# Substitutions in a nanobody against a Streptococcus canis DUF6287 protein

The target is a DUF6287 domain-containing protein from Streptococcus canis.

Target sequence: MDLESIKQGNFSSISGTWRRARDGSTLVFDNQGLTDQSLELSISIVDGNVIGSLKQNDSMTGGSIVVFLPAGVSHPYATNEAPDKSDQTKERIWSGNGIAYDDSDFYYKVGN

Starting nanobody, numbered sequentially rather than by an antibody scheme: EVQLVESGGGLVQAGGSLRLSCVASGITSISEFMAWYRQPPGNERDWVATIIRDRLNYADSVKGRFTVSRDNAKNTLYLQMNSLEPEDTATYYCWDFGRKIWGQGTLVTVSS

This is the structural model for those sequences.
């Protein structure tokens, strides 16, 4: 996972399918971003972190925050009260709007 | 010491409007990654809205009725609440993701 390339709009380092256990949902990336054209992903750099906003294209509602996490990197917004409970030895993508970081909320790459 | 102080809560009739303010003290600017949460009586805190720099996400339940904005000159985050419903009755909190701090909350009561 190459955060510098992602900042510049190149998603090649995360190409493939990512699955979250909570609901079995997937994110599929190619080099240009999400392949599902009904989704809109917008990237921001906040305090040195790569933060995304993910929405349905035709929706004024919902959406979620996306955080791209290299292996060995903890969720930057985790706290002692709400720690990052994911497998931090792996690359993960977190998505949600809450302040809890349970392993089932993280996307892991499928087929690796 | 950094503190968040919410204000603007009160009693309002259904269909009414309120504007909540979240003022940060002890710093020169609020964080770029902020959110509003609310806690209905006897329930857990629910997500309301998120702002990341200039990107906005809203819960489905407040879509089209609530608007988040910020005024960097006043170090203030706002929540404009229109077309209020009894289900909007809650204590409203601002959350600073970067600093990992909550405000004290401001009570909104919507009467039928």
């Amino acid at each position: 996972m190459d955060l510098e390339s992602i900042k510049q709009g190149n998603f090649s380092s995360i190409s493939g399918t990512w699955r979250r256990a909570r609901d079995g949902s997937t994110l599929v990336f190619d080099n240009q971003g999400l392949t599902d054209q009904s989704l809109e992903l917008s990237i921001s750099i906040v305090d040195g972190n790569v933060i995304g906003s993910l929405k349905q294209n035709d929706s004024m509602t919902g959406g979620s925050i996306v955080v791209f996490l290299p292996a060995g990197v903890s969720h930057p917004y985790a706290t002692n009260e709400a720690p990052d409970k994911s497998d931090q030895t792996k690359e993960r993508i977190w998505s949600g709007n809450g302040i809890a970081y349970d392993d089932s909320d993280f996307y892991y790459k499928v087929g690796n | 010491e950094v503190q968040l102080v919410e204000s603007g809560g009160g009693l309002v009739q259904a269909g009414g409007s309120l504007r909540l303010s979240c003022v940060a003290s002890g710093i020169t600017s609020i964080s770029e990654f902020m959110a509003w949460y609310r806690q209905p009586p006897g329930n857990e805190r629910d997500w309301v809205a998120t702002i990341i720099r200039d990107r906005l996400n809203y819960a489905d339940s407040v879509k089209g009725r609530f608007t988040v904005s910020r005024d960097n000159a006043k170090n203030t985050l706002y929540l404009q609440m229109n077309s209020l419903e009894p289900e909007d009755t809650a204590t409203y909190y601002c959350w600073d993701f970067g600093r990992k701090i909550w405000g004290q909350g401001t009570l909104v009561t919507v009467s039928s």

All structures and binding outcomes here come from a model, and none has been measured.

## Round 1: F33->Y/F97->L

The nanobody takes F33->Y in CDR1 and F97->L in CDR3, and its predicted binding is far weaker. Originally, F33 rests against target I65 and Y77, while F97 also meets Y77. The model cannot place the variant reliably. An added hydroxyl or a lost ring could each disturb this hydrophobic cluster. The starting design remains the baseline.

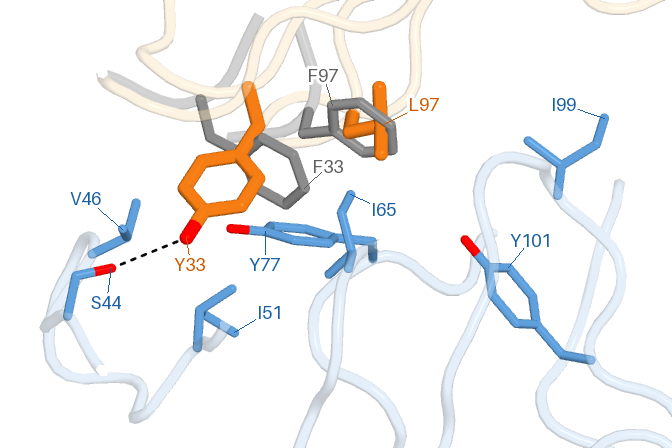
F33->Y/F97->L near target I65, Y77 and I99, with old side chains gray, new ones orange and target residues blue. Only one of the repeated predictions is pictured each time, with dashes for its possible hydrogen bonds; the description keeps to bonds found in a majority of the models.

## Round 2: R55->P

With R55->P in CDR2, the design outperforms the baseline in silico and replaces it. The arginine hydrogen-bonds to target S42 and S44, whereas proline makes no lasting contact. Elsewhere, binder Y37 switches its hydrogen bond from the backbone of target N97 to that of I99, binder N57 gains one to the backbone of target G63, and binder W95 reaches target T79. Proline restricts the backbone, so it may favor a loop shape that seats the rest of the nanobody better.

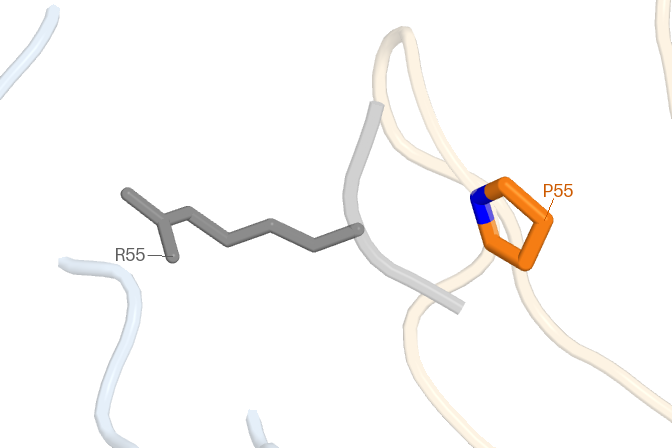
R55->P, with the old binder laid onto the new pose and no target residue close enough to draw.

## Round 3: E32->I/F97->I

Pairing E32->I in CDR1 with F97->I in CDR3 makes the nanobody much less likely to bind, by the model. Binder E32 only grazes target I45 and V46, while F97 nestles against target Y77, G98 and I99. No dependable pose emerges. The lost ring is the likelier cause, since branched isoleucine cannot reproduce its flat surface, but the two effects are not separated.

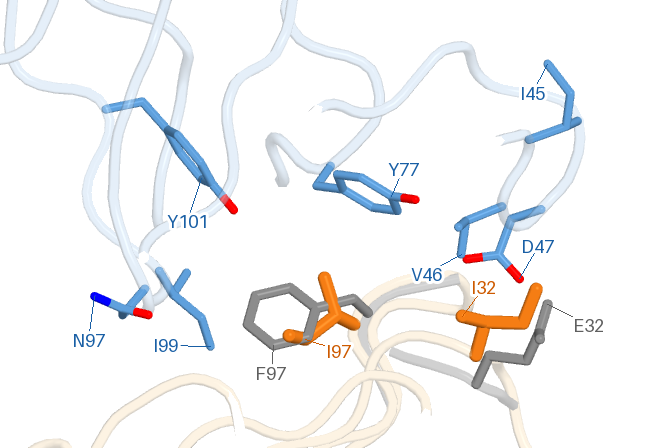
E32->I/F97->I laid onto the earlier pose, near target V46, Y77 and I99.

## Round 4: E32->T/R53->L

E32->T in CDR1 and R53->L in CDR2 leave predicted binding about the same, and the baseline stays. Binder R53 hydrogen-bonds to target S44 and the backbone of I45. Leucine's side chain cannot do this and finds no stable partner here. Meanwhile, binder T32 settles against target V46, so a gain may be offsetting a loss.

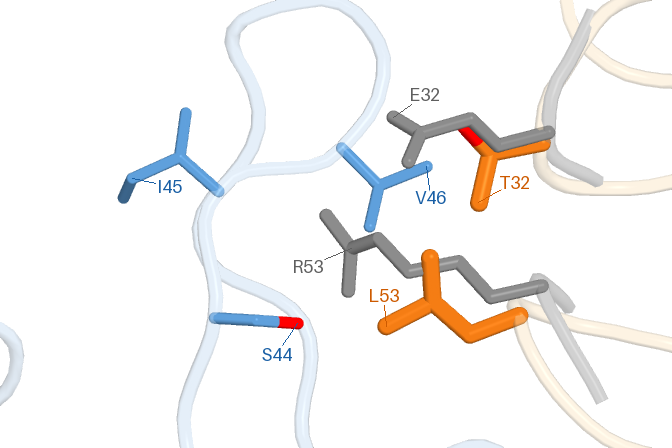
E32->T/R53->L beside target S44, I45 and V46.

## Round 5: R53->N/L56->Q

The CDR2 pair R53->N/L56->Q scores below the baseline. The shorter asparagine loses the arginine's hydrogen bonds. Binder L56 lies along target G63, S64 and I65 and shares a backbone hydrogen bond with G63, whereas glutamine only brushes target K55 and G62. Both positions give up contacts, and either could account for the decline.

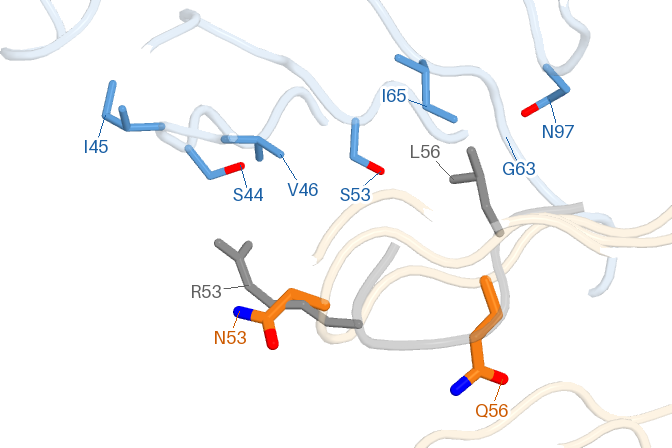
R53->N/L56->Q near target S44, I45, G63 and I65.

## Round 6: I52->F/L56->V

A variant carrying I52->F/L56->V, both in CDR2, scores about level with the baseline and is not kept. Phenylalanine retains the contacts of binder I52 with target V46 and I65 and extends to S44 and I51. Binder N57 also gains a hydrogen bond to target N97. Valine, however, gives up the leucine's contacts and merely skims target T61. The changes plausibly cancel.

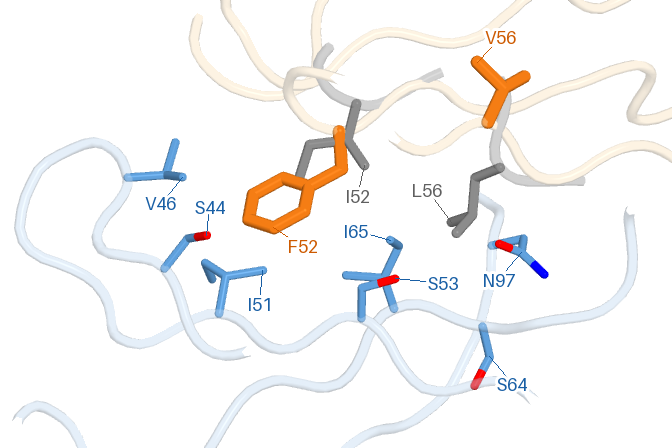
I52->F/L56->V among target S44, V46, I51 and I65.

## Round 7: L56->S/F97->N

Predicted binding is far weaker with L56->S in CDR2 and F97->N in CDR3. The original side chains cover separate patches, around target I65 and around target Y77 and I99. Smaller, polar replacements would bury less hydrophobic surface at both, although the model offers no trustworthy pose in which to check this.

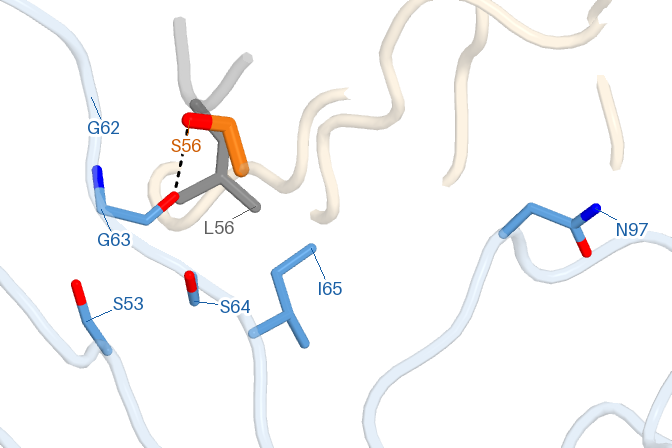
L56->S beside target G63, S64 and I65.

## Round 8: R53->Y

On its own, R53->Y in CDR2 underperforms in silico. The hydrogen bonds to target S44 and the I45 backbone disappear, and tyrosine establishes nothing consistent in return. It can donate a hydrogen bond, but its rigid ring may fail to position the hydroxyl where the flexible arginine reaches.

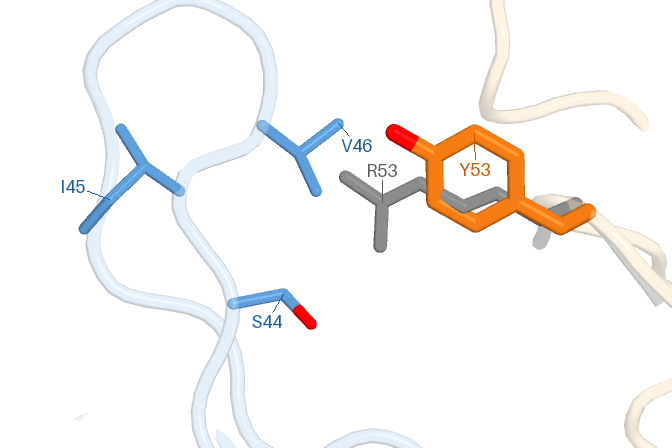
R53->Y next to target S44, I45 and V46.

## Round 9: S31->D/K100->D

Introducing S31->D in CDR1 and K100->D in CDR3 puts the design far below the baseline in the model's scoring. Binder S31 sits just within reach of target D47. Binder K100 lies across target Y77 and T79 and hydrogen-bonds to the backbone of P76 and A78. The variant has no reliable placement. Aspartate at 31 might repel target D47, and at 100 it cannot replace lysine as a donor to backbone carbonyls.

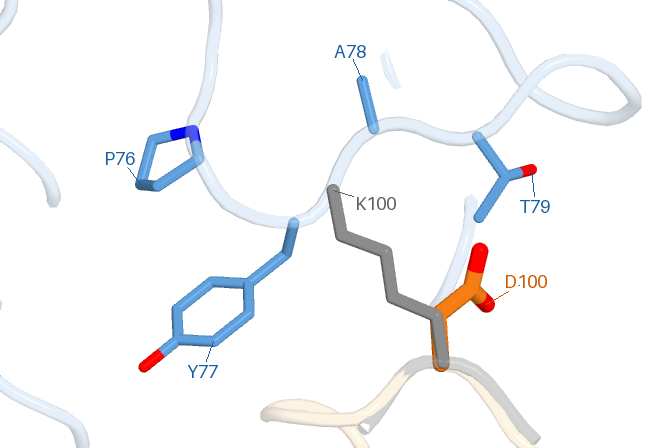
K100->D laid onto the earlier pose, beside target P76, Y77, A78 and T79.

## Round 10: F97->N/K100->L

With F97->N/K100->L in CDR3, the nanobody is predicted to bind much more weakly. Both original residues press on target Y77, and the model finds no convincing complex without them. Leucine preserves some of lysine's hydrocarbon character but lacks its amino group, while asparagine removes the aromatic surface. Together they probably release this target loop.

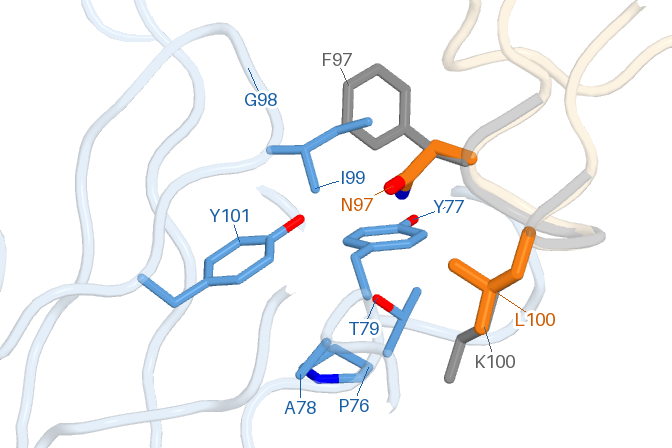
F97->N/K100->L laid onto the earlier pose, near target Y77, T79 and I99.

## Round 11: G98->I

The CDR3 substitution G98->I makes binding less likely, by the model. Binder G98 has only glancing contact with target D47 and Y77, whereas isoleucine presses against D47. Added contact need not help: a hydrocarbon may shield that carboxylate from water without offering a hydrogen bond, and its bulk may also strain the loop.

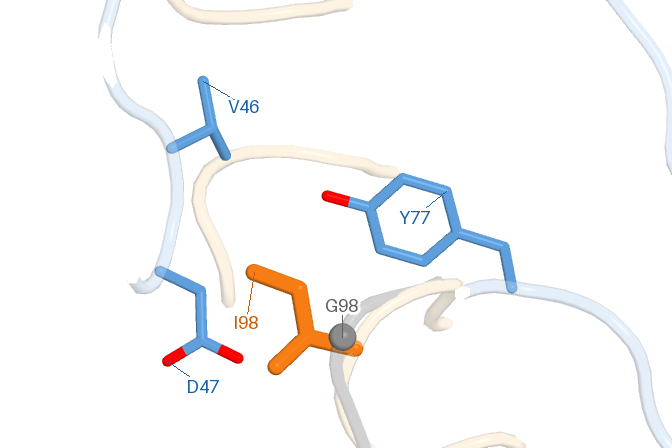
G98->I near target V46, D47 and Y77.

## Round 12: S29->I/R53->L

Combining S29->I in CDR1 with R53->L in CDR2 gives weaker predicted binding. Neither serine nor isoleucine at binder position 29 engages the target, and L53 again forfeits the hydrogen bonds to target S44 and I45. Unlike in round 4, no new contact compensates, though an indirect effect of I29 cannot be excluded.

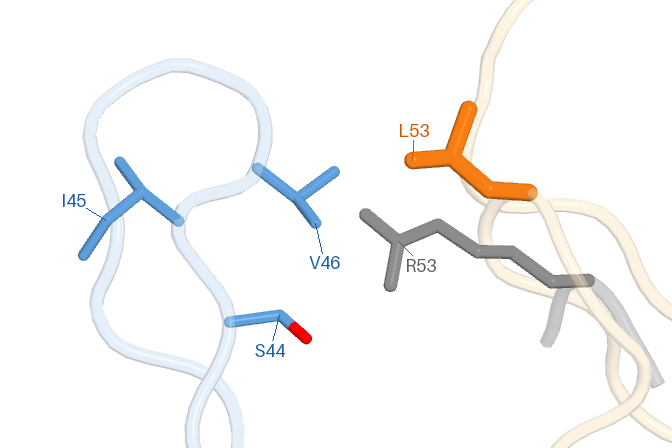
R53->L alongside target S44, I45 and V46.

## Round 13: K100->Y

K100->Y alone, in CDR3, underperforms by a wide margin in silico. The model no longer settles on a pose, and this time the effect belongs to a single position. Lysine seems well suited because its slender chain rests on target Y77 and T79 while its tip reaches the backbone of P76 and A78, a combination that a bulky ring is unlikely to match.

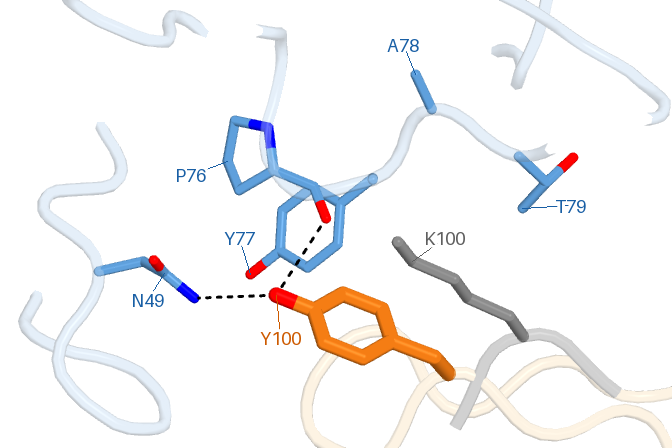
K100->Y near target P76, Y77, A78 and T79.

## Round 14: I52->L/G98->S

With I52->L in CDR2 and G98->S in CDR3, predicted binding is stronger, and both enter the baseline. Leucine touches target V46 and I65, just as isoleucine does. Serine adds a hydrogen bond to target D47, offering the polar partner that isoleucine could not in round 11. That bond is an appealing explanation, but a better fit of binder L52 may also contribute.

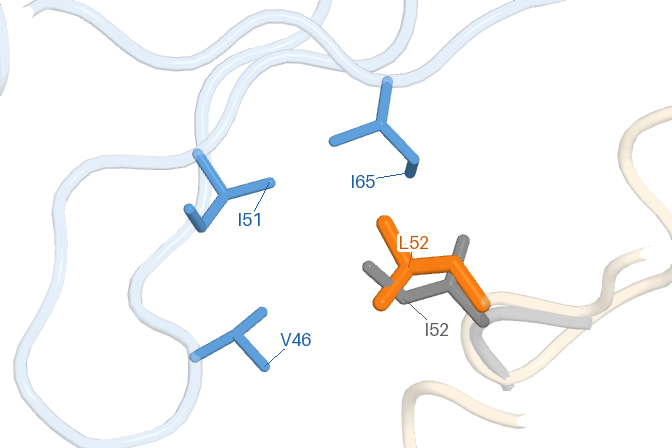
I52->L beside target V46, I51 and I65.

## Round 15: R53->L/P55->F

The CDR2 pair R53->L/P55->F is predicted to bind more tightly and becomes the baseline. Binder L53 trades the arginine's hydrogen bonds for hydrophobic contact with target V46, and F55 spreads over target S53, G63, S64 and I65. Binder L56 relinquishes target G63 and S64, including its backbone hydrogen bond, while binder N57 gains a bond to target N97.

Leucine at 53 finds no partner in rounds 4 and 12, so its value seems to depend on its neighbors, perhaps through a loop rearrangement around F55.

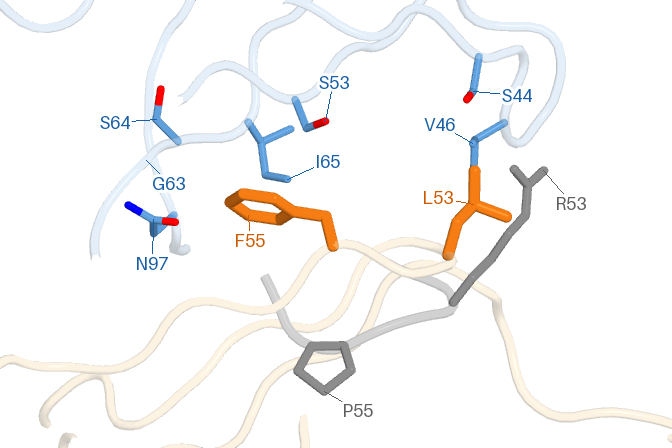
R53->L/P55->F near target V46, S53, G63, S64 and I65, with the old binder laid onto the new pose.

## Round 16: E32->W/N57->E

E32->W in CDR1 together with N57->E in CDR2 scores far below the baseline. Tryptophan loses the glutamate's faint contact with target V46. Binder N57 hydrogen-bonds to target N97 and the backbone of G62 and G63, whereas E57 merely leans on N97. Glutamate is longer, charged and lacks the amide donor, which probably breaks this network, although W32 may share the blame.

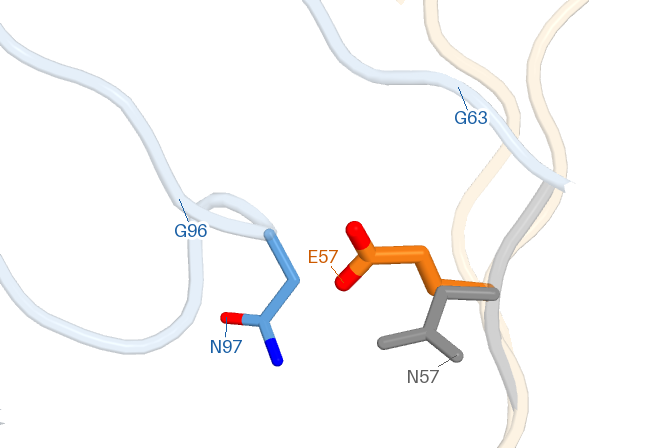
N57->E near target G63, G96 and N97, with the old binder laid onto the new pose.

## Round 17: L52->R/W95->V

By the model, L52->R in CDR2 and W95->V in CDR3 leave the nanobody far less likely to bind. Binder L52 covers target V46 and I65, and W95 covers target T79 and I99. The variant's pose is too uncertain to interpret, but a charge on the first patch and a gap over the second could both be costly.

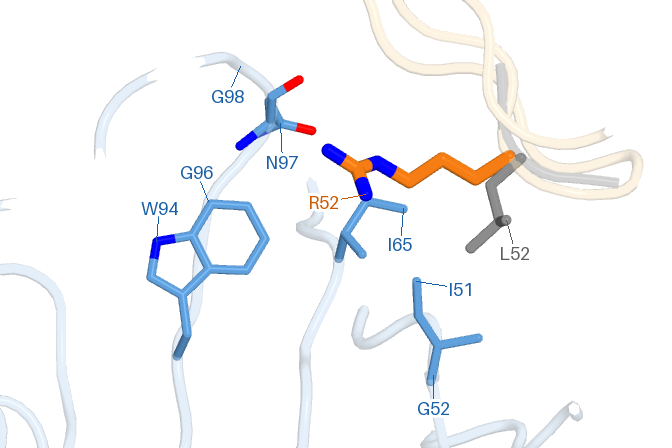
L52->R laid onto the earlier pose, near target I51, I65 and W94.

## Round 18: F33->W/F97->P

The variant with F33->W in CDR1 and F97->P in CDR3 greatly underperforms in silico. Tryptophan keeps target I65 and Y77 and adds target I51 and W94. Proline retains target Y77 but loses G98 and I99. Any benefit from the larger ring may be outweighed by lost packing or a distorted CDR3, or the tryptophan may itself crowd the site.

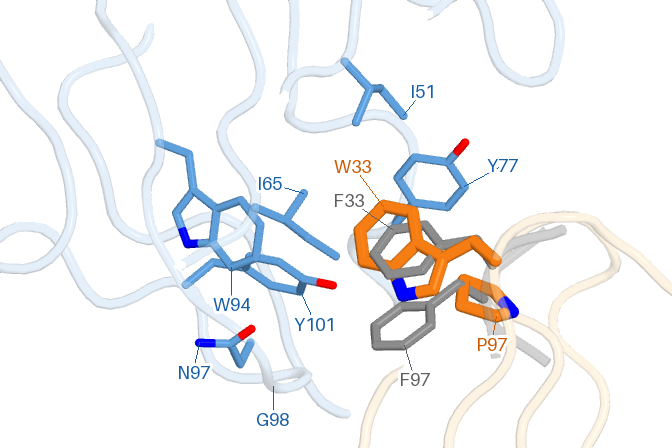
F33->W/F97->P among target I51, I65, Y77 and W94.

## Round 19: L53->G/F55->S

After L53->G/F55->S in CDR2, the design is predicted to bind more weakly. Glycine abandons target V46, and serine replaces the phenylalanine's broad contact with a hydrogen bond to target S53. Binder N57 shifts its packing from target G62 to G63. The new bond apparently does not repay the lost hydrophobic surface, and glycine may also loosen the loop.

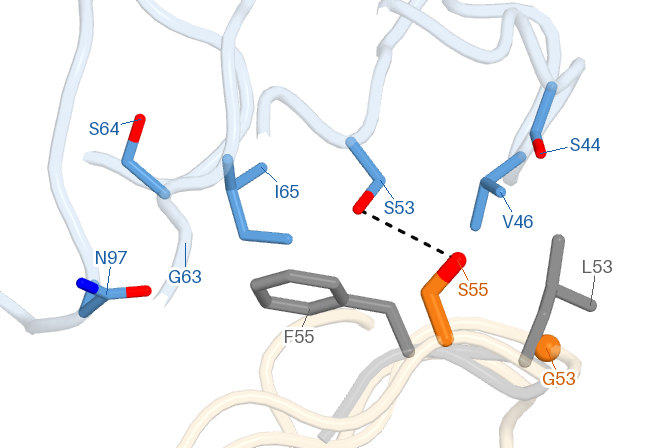
L53->G/F55->S near target V46, S53, G63 and I65.

## The resulting design and what the target favors

The best design is the one from round 15, which carries I52->L/R53->L/R55->F/G98->S relative to the start and has far stronger predicted binding.

Final sequence: EVQLVESGGGLVQAGGSLRLSCVASGITSISEFMAWYRQPPGNERDWVATILLDFLNYADSVKGRFTVSRDNAKNTLYLQMNSLEPEDTATYYCWDFSRKIWGQGTLVTVSS

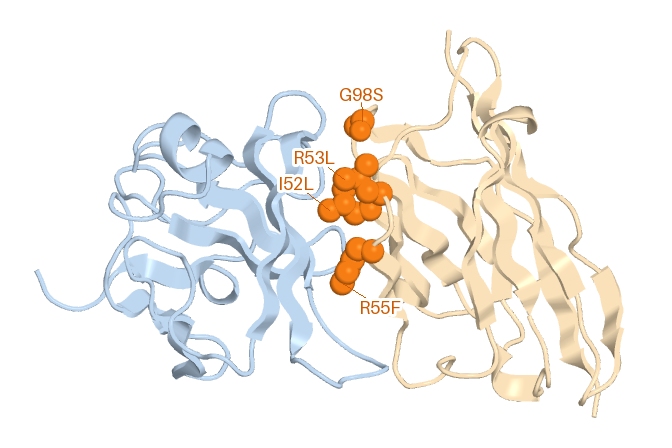
The whole final complex, with the target pale blue, the binder pale orange and the side chains that differ from the start as orange spheres.

The predictions favor hydrophobic cover for target V46, I65, Y77 and I99. In the confidently modelled final interface, binder L52 and L53 supply aliphatic contact at target V46, while the rings of F33 and F55 join L52 on target I65. Binder F33 and F97 meet target Y77, and binder W95, F97 and the framework residues Y37 and W102 gather around target I99.

The favored polar groups have specific partners: lysine at binder position 100 for the backbone of target P76 and A78, asparagine at 57 for target G62, G63 and N97, and a small donor such as serine at 98 for target D47. Binder W47 and T50 also hydrogen-bond to the backbone of target N97, and Y37 to that of target I99.

The predictions argue against replacing binder K100, placing a bulky hydrophobic residue at 98, or shrinking 53 and 55 together. Every variant lacking F97 fares far worse, as do those with an altered F33, a smaller residue at 95 or a charge at 52 or 57, although all of these come from paired substitutions.